Today's problem is a surface with two personalities. The target is a TfoX/Sxy family protein from Bacillaceae, and the site we want to cover is an oily patch of phenylalanine, methionine, valine, proline and tryptophan, edged by positively charged lysines and arginines. A binder has to bury grease and answer charge at once. Ours is a nanobody, which reaches the site with three loops, CDR1, CDR2 and CDR3.

Every structure here is computed, and every effect I report rests on a model's score for the predicted interface, not on a measurement.

Target sequence: MSAEEKYNQIAEQLKVTENASKGSMFGAKCIKINRKVFAMFFKDEMVFKLPPERQQQVLALEGVHHFEPMPGRPMKDWISVPHQGQWEELALEALNFIKVNA
Starting nanobody: QVQLVESGGGLVQAGGSLRLSCAASGFTSDFYDMYWYRQAPGKEREWVAAIYTVLGETRYADSVKGRFTISRDNAKNTVYLQMNSLKPEDTAVYYCNVKYLGPSGRELDYWGQGTQVTVSA

The predicted pose of the binder on its target:
Amino acid sequence: MSAEEKYNQIAEQLKVTENASKGSMFGAKCIKINRKVFAMFFKDEMVFKLPPERQQQVLALEGVHHFEPMPGRPMKDWISVPHQGQWEELALEALNFIKVNA
Amino acid sequence: QVQLVESGGGLVQAGGSLRLSCAASGFTSDFYDMYWYRQAPGKEREWVAAIYTVLGETRYADSVKGRFTISRDNAKNTVYLQMNSLKPEDTAVYYCNVKYLGPSGRELDYWGQGTQVTVSA
Repeated sequence: MSAEEKYNQIAEQLKVTENASKGSMFGAKCIKINRKVFAMFFKDEMVFKLPPERQQQVLALEGVHHFEPMPGRPMKDWISVPHQGQWEELALEALNFIKVNA
Repeated sequence: QVQLVESGGGLVQAGGSLRLSCAASGFTSDFYDMYWYRQAPGKEREWVAAIYTVLGETRYADSVKGRFTISRDNAKNTVYLQMNSLKPEDTAVYYCNVKYLGPSGRELDYWGQGTQVTVSA
């Protein structure tokens, strides 16, 4: 399954199960809940807004890095994850995080 | 407070050119996208062009491809719409729009007041 196909599957699942919505930000696909973006699809990776302690855990995984929308300019609290196997869990965690911090 | 100020509209004959400007200020984020929309009398507002600062890309509505060019002057925080080969159908109020992501993850969306473009036959 391609990265974009996996992303589309996750976005559709969260739309159905969590009442999330699909959108666009920075010209890239994103997923929203209650008018807040918690996940994006950028350059074949998923990008998540995560709580600080969870950020540290996820960053320890190979290939995971701070989201840099422009080179050298990281966006605080947003983590880019290349591993499709992690995406479903992290998407739900990000969704629940953004809902609580409304 | 975000402020968008459009300028450069006016009256021009068909086949002519105009350059619209949108001066932007007051952003709290380094990452945003800018758009041009237009609205003719009695019609719905329609998207014309986009410049995505993050992707470094531009996109255009089919009706203006090859005639309009969106560009940005990074030093002036100003976005331009170069409009060539103008047609009477291009007559509309043109609006600048900016979209970015606030600190809480909230999608933020701001509009300018618009500038009139009138293309005579």

Numbering simply counts along each chain, so it differs from the usual antibody schemes.

In the starting model, binder F31 (CDR1) covers target F26, P69, M70, R73 and M75. Beside it, D30 forms a salt bridge with R73, and the D33 side chain hydrogen-bonds to the backbone of F26 and G27. From CDR2, Y52, V54 and L55 lie over F26 and its neighbors. From CDR3, L101 sits among M25, F26, V37 and W78, E107 pairs with K32, and backbone hydrogen bonds tie P103 to K49 and G105 to V37. This is our first parent.

## Candidate 1: D33S and P103N

This pair of mutations ranks worse than the parent, which stays. S33 still touches target F26 but loses the hydrogen bonds D33 made to the backbone of F26 and G27. N103 keeps its backbone bond to K49 and even adds a hydrogen bond to D77. The lost polar contacts at 33 are a plausible reason, though the two mutations are not separated.

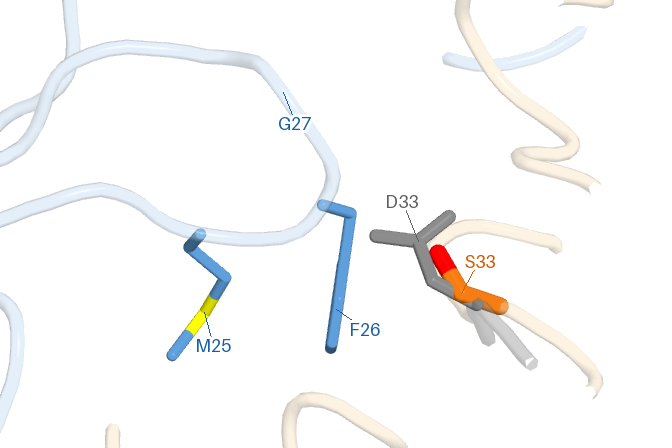
D33S in CDR1 near target M25, F26 and G27, with the old side chain gray, the new one orange and the target blue. Each close-up shows one of several predicted models, with close polar atoms joined by dashes; the text counts only contacts that most of the models share.

## Candidate 2: D33G, Y52V and T53R

Predicted affinity falls sharply, and the parent is kept. The model no longer places these residues confidently, so there are no new contacts to read. Before the change, D33 bonded to the F26 and G27 backbone, Y52 lay against both residues, and T53 only grazed M70. Glycine has no side chain to offer a hydrogen bond, and valine lacks tyrosine's ring. Either loss could matter, as could the added arginine.

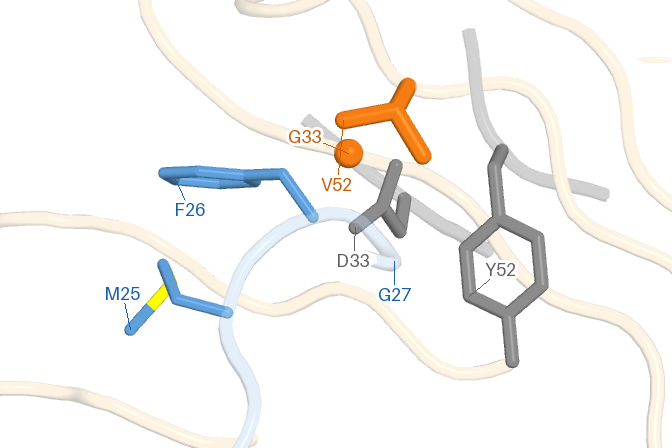
D33G and Y52V beside target M25, F26 and G27.

## Candidate 3: L101F and S104G

Predicted binding is reduced, so the parent stands. F101 keeps target M25, F26 and V37 but loses W78. Position 104, at the edge of CDR3, grazes K36, K49 and I98 before and after. Elsewhere, D33 loses its bond to G27, P103 its backbone bond to K49, and E107 its contact with M25. Perhaps the larger phenylalanine fits this pocket less well than leucine, but S104G shares the blame.

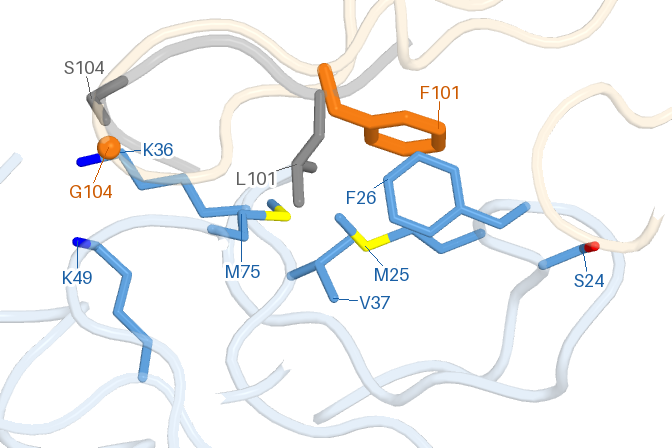
L101F and S104G in CDR3, with target S24, M25, F26, K36, V37, K49 and M75.

## Candidate 4: F31E and G105L

This one is expected to reduce affinity severely, and it is dropped. F31 had covered F26, P69, M70, R73 and M75, while G105 shared a backbone hydrogen bond with V37. Neither replacement is placed with confidence. A charged glutamate is a poor match for a mostly oily patch, even with R73 nearby, but G105L could be just as damaging.

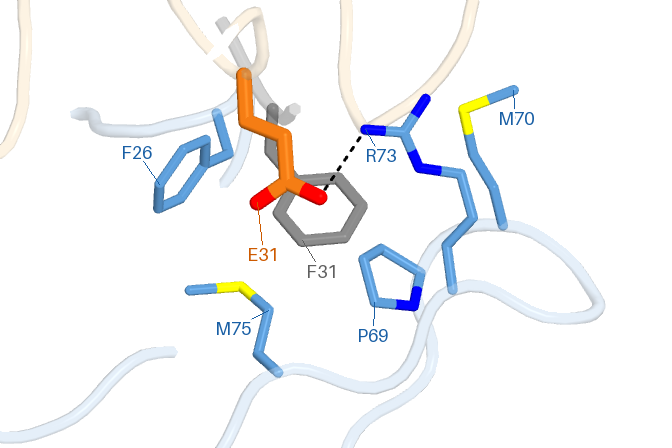
F31E in CDR1, facing target F26, P69, M70, R73 and M75.

## Candidate 5: F31Y and L55I

Predicted binding is essentially unchanged, and the parent remains. Y31 holds on to F26, P69 and M70 but lets go of R73 and M75. I55, in CDR2, keeps G27 and F42 but loses F26, and D33 drops its bond to G27. Tyrosine keeps the aromatic ring, which may be why the change is tolerated, although one mutation could be masking the other.

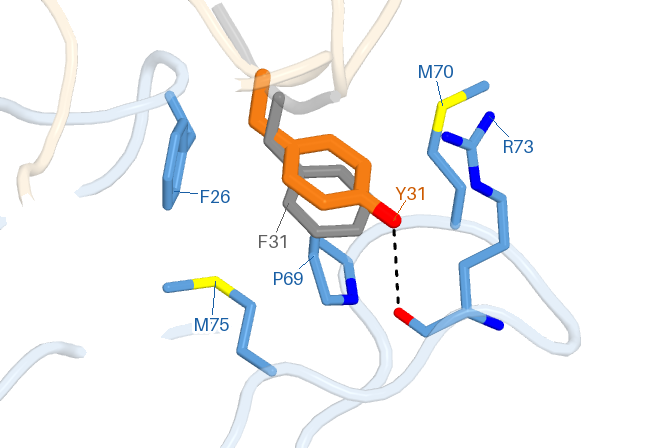
F31Y over target F26, P69, M70, R73 and M75.

## Candidate 6: D33E, Y52A and R59E

Predicted affinity drops steeply, so nothing is carried forward. All three positions lose their confident placement. Glutamate keeps the charge of D33 but is longer, which may not suit the same spot; alanine removes the ring that Y52 laid on F26 and G27. R59 had only grazed G27. The three effects cannot be told apart.

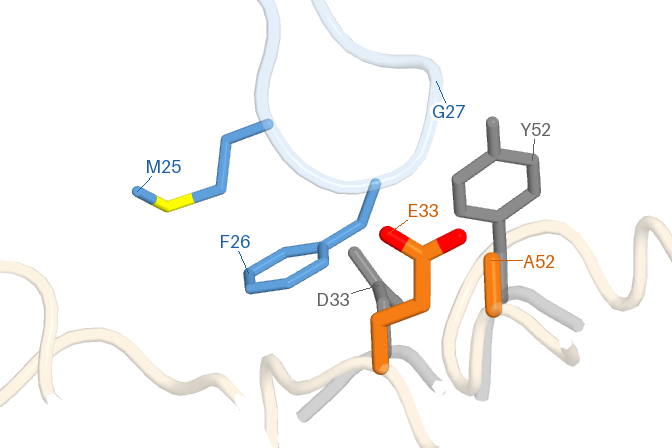
D33E and Y52A near target M25, F26 and G27.

## Candidate 7: D30G and R59I

This candidate ranks level with the parent, which stays in place. D30 loses its salt bridge to target R73, leaving G30 with a faint touch, and I59 has no steady contact. D33 also loses its bond to G27, and L55 its contact there. The salt bridge may be worth little in this model, unless R59I is compensating for it.

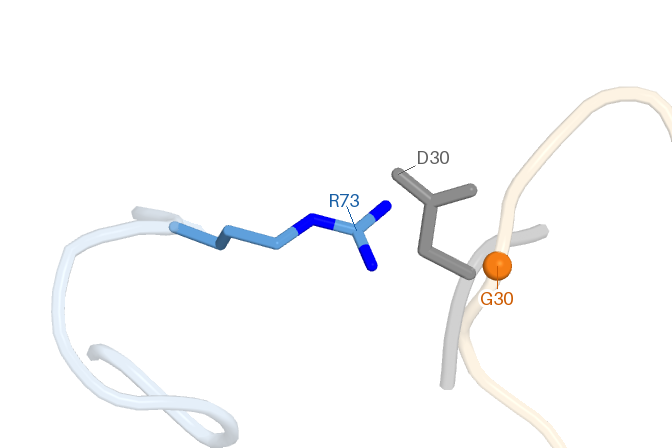
D30G beside target R73.

## Candidate 8: L55I and S104D

This pair is predicted to boost binding, and both mutations go into a new parent. Yet the contacts look thinner: I55 keeps G27 but not F26 or F42, and D33 loses its bond to G27. D104 still only grazes K36, K49 and I98. An acid near two lysines makes sense by charge, so S104D is a reasonable suspect, though not an isolated one.

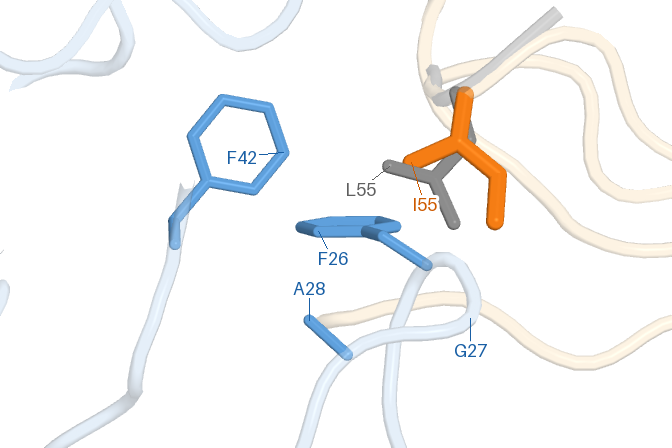
L55I in CDR2, with target F26, G27, A28 and F42.

## Candidate 9: T58I and K99L

Against the new parent, predicted affinity falls heavily, and both mutations are left behind. The contacts barely hint at why. Position 58, in CDR2, has no steady target contact before or after, and L99, in CDR3, touches M25 just as K99 did. I55 regains F42, while E107 loses its backbone hydrogen bond with R35. The size of the drop remains unexplained.

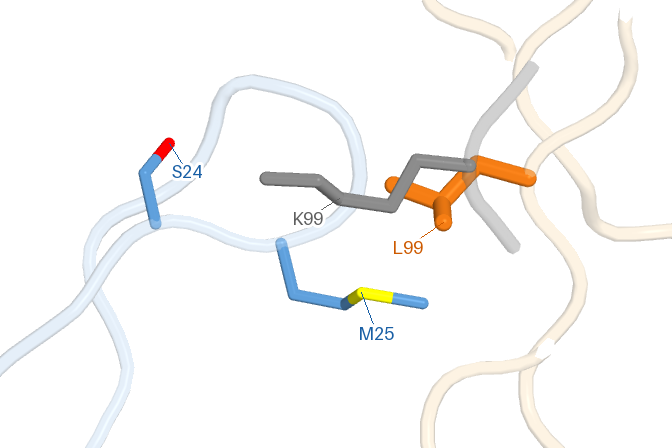
K99L in CDR3, near target S24 and M25.

## Candidate 10: T53P, K99L and R106E

This trio is expected to enhance affinity, and all three mutations join the parent. L99 is back, again against M25, so K99L is not harmful in every setting. P53 grazes M70 as threonine did. R106 had sat against K36, like charge facing like; E106 lightly touches R35 and K36 instead. Swapping repulsion for attraction is a sensible explanation, but the other two mutations may contribute.

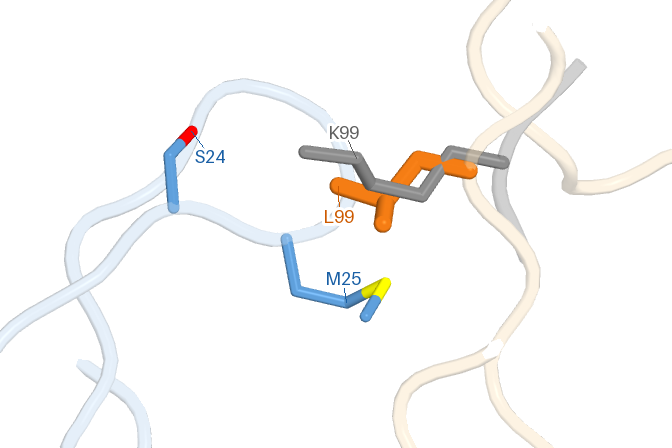
K99L, now alongside T53P and R106E, near target S24 and M25.

## Candidate 11: Y52N and L101Q

Predicted binding is greatly reduced, and the parent holds. Y52 had rested on F26 and G27, and L101 on M25, F26, V37, M75 and W78. Neither replacement is confidently placed. Both swap a largely hydrophobic side chain for a polar amide, a poor trade on an oily surface. Which one costs more is unclear.

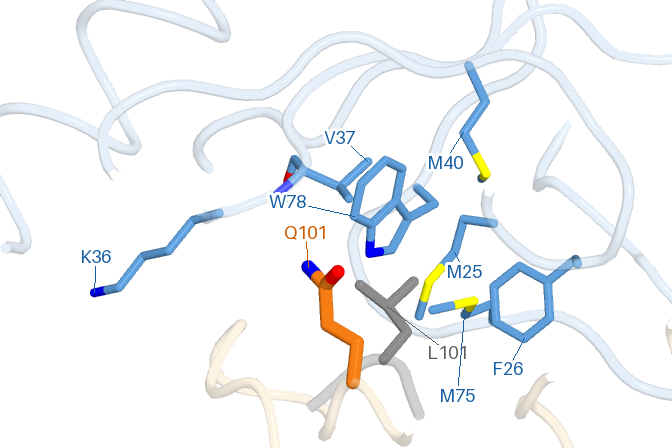
L101Q in CDR3, among target M25, F26, K36, V37, M40, M75 and W78.

## Candidate 12: F31W and Y52N

This candidate ranks far worse, leaving the parent as it was. W31 keeps all of F31's contacts and adds M75, so contact is not what position 31 lacks. N52 retains F26 but loses G27, and I55 loses G27 too. Losing the aromatic ring at 52 is one possible cause; a poor fit for the bulkier tryptophan is another.

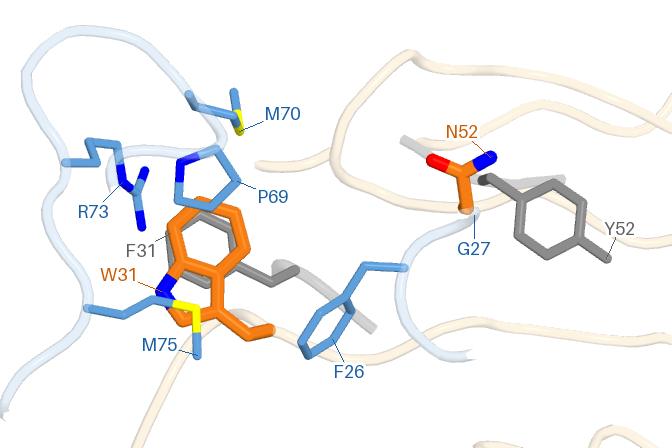
F31W and Y52N, with target F26, G27, P69, M70, R73 and M75.

## Candidate 13: Y52W, P53G and Y100Q

Predicted affinity falls a long way, and none of the three is kept. W52 still covers F26 and G27, while G53 and Q100 graze M70 and M25 as their predecessors did. Around them, V54 loses F42, I55 loses G27 and E107 loses M25, although D30 gains R73. Those scattered losses may contribute, but they don't single out a culprit.

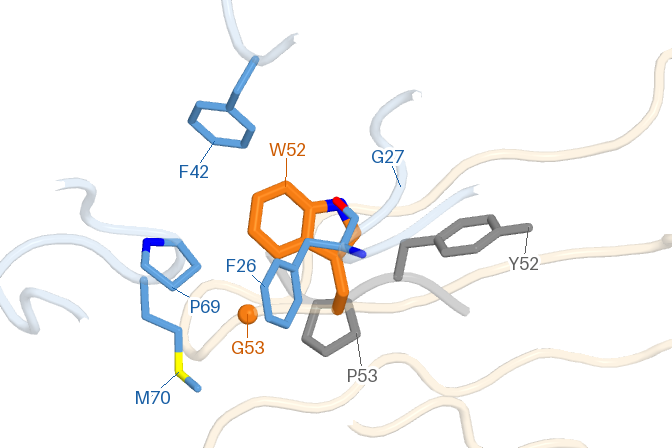
Y52W and P53G in CDR2, near target F26, G27, F42, P69 and M70.

## Candidate 14: F31L, V54L and I55G

Predicted binding is diminished, so the parent continues. L31 loses F26 but keeps P69, M70 and R73. L54 preserves V54's contacts with F26, F42 and P69. G55 has no steady contact, where I55 had touched G27 and F42. Less hydrophobic surface at 55 and a missing ring at 31 are both plausible costs.

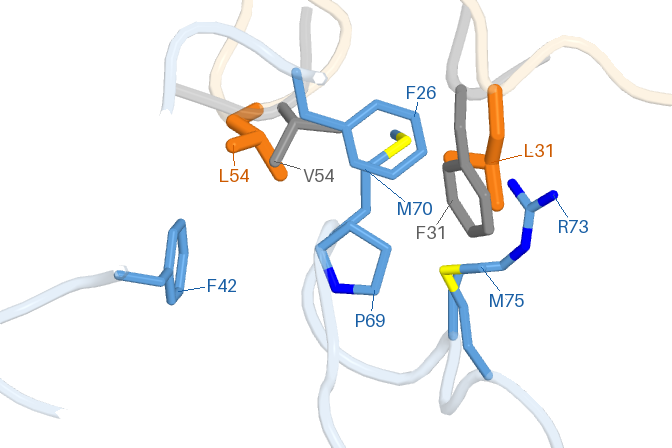
F31L and V54L over target F26, F42, P69, M70, R73 and M75.

## Candidate 15: Y32A and Y100D

This pair ranks better, and both mutations enter the parent. The contacts do not explain it. A32 picks up only a light touch on F26, and D100 grazes M25 and F26. Meanwhile Y52 loses F26, I55 loses F42 and E107 loses M25. The improvement belongs to the pair, with its cause open.

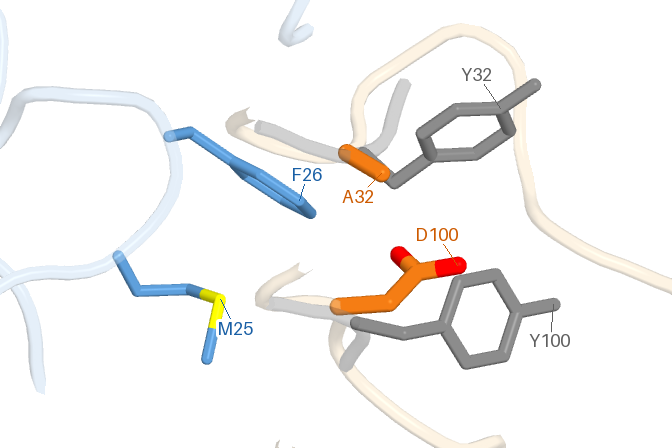
Y32A and Y100D, near target M25 and F26.

## Candidate 16: P53Y and V54M

This one is predicted to diminish binding, and the parent is retained. On paper it touches more: Y53 settles on M70, M54 adds F67 to V54's partners F26, F42 and P69, and I55 regains F42. More contact does not bring a better prediction here. Bulkier side chains may fit CDR2 less comfortably, but that is only a guess.

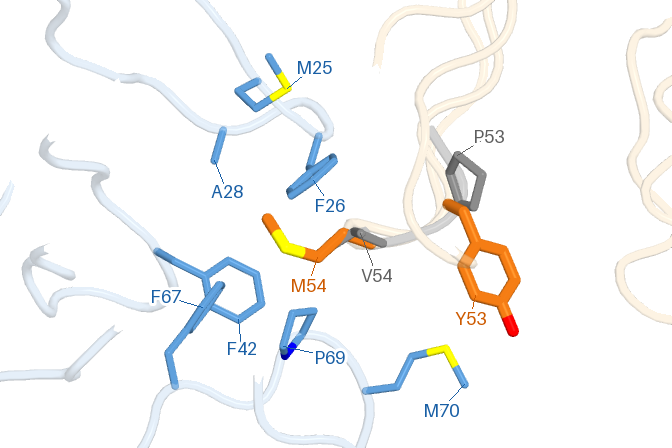
P53Y and V54M, with target M25, F26, A28, F42, F67, P69 and M70.

## Candidate 17: Y52E and L101F

Predicted affinity collapses, and the parent stays. Y52 had rested on G27, and L101 on M25, F26, V37, M75 and W78; neither new residue is confidently placed. E52 trades a ring for a charge, which probably suits this spot badly. F101 appears in a losing pair for the second time, though again with company.

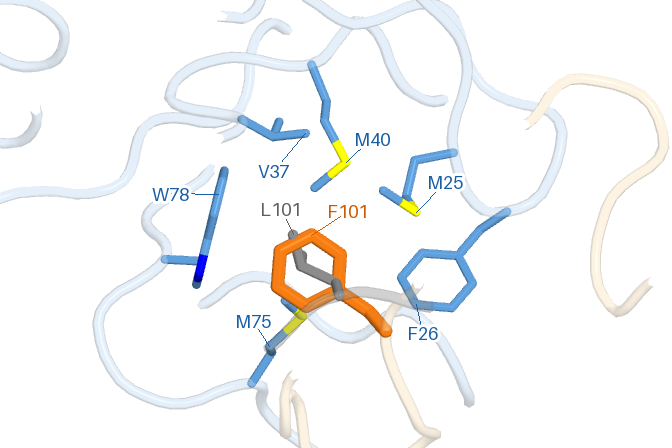
L101F among target M25, F26, V37, M40, M75 and W78.

## Candidate 18: V54Y, L99M and D100L

Predicted binding is much reduced, and all three mutations are set aside. Y54 keeps F42 and P69 and gains M70 but loses F26. M99 still touches M25, and L100 grazes it. F31 also loses R73 and M75. The larger, more polar tyrosine may disturb the oily cluster, but the trio can't be untangled.

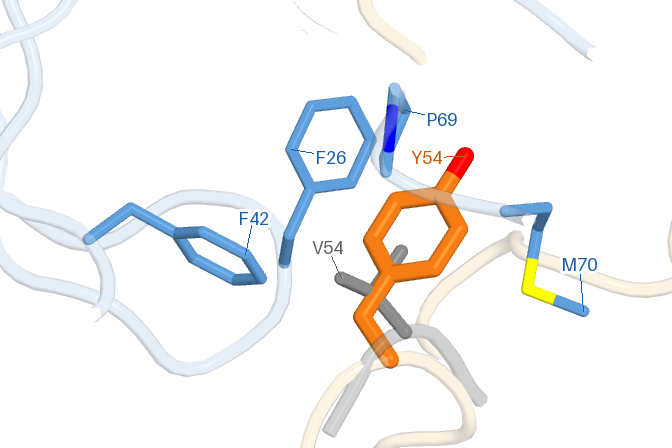
V54Y in CDR2, facing target F26, F42, P69 and M70.

## Where we end up

The best design is the parent from candidate 15, carrying Y32A, T53P, L55I, K99L, Y100D, S104D and R106E. It is predicted to bind far better than the starting nanobody.

Final nanobody: QVQLVESGGGLVQAGGSLRLSCAASGFTSDFADMYWYRQAPGKEREWVAAIYPVIGETRYADSVKGRFTISRDNAKNTVYLQMNSLKPEDTAVYYCNVLDLGPDGEELDYWGQGTQVTVSA

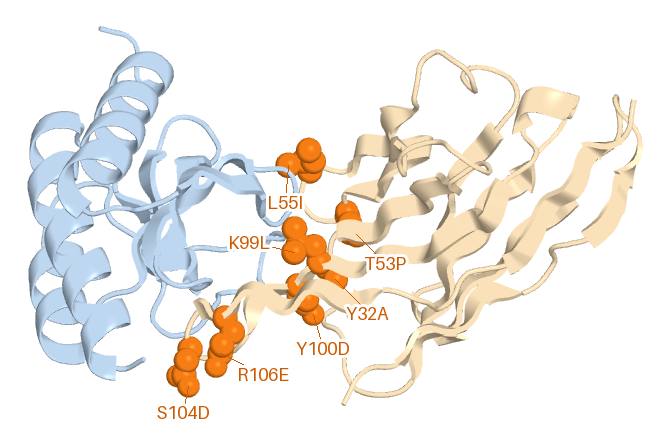
The whole final complex, target pale blue and binder pale orange, with the side chains that differ from the start as orange spheres.

## What this target wants from a binder

The predictions favor an oily core with acids around it. At 31, keep an aromatic: phenylalanine serves, tyrosine is tolerated, and the candidates with tryptophan, leucine or glutamate all fall. At 101, leucine is the safe choice, since both phenylalanine candidates and the glutamine one rank worse. At 54, valine outlasts leucine, methionine and tyrosine. At 55, isoleucine is accepted, while the candidate with glycine loses ground.

Two positions look demanding. Every candidate that changes D33 or Y52 falls, whatever the replacement. Partners changed each time, so the case is strong but not proven; aspartate and tyrosine are the ones to keep.

Near the lysines, acids are the better bet: D104 and E106 both arrive in improved candidates, and E107 already pairs with K32. By contrast, the D30 salt bridge to R73 seems dispensable.

Finally, avoid judging by contact count. Some candidates gain contacts and rank worse, others lose them and rank better, and T58I, which touches nothing steadily, appears in a steep fall. Test mutations singly where you can, because most of these lessons come from pairs and trios.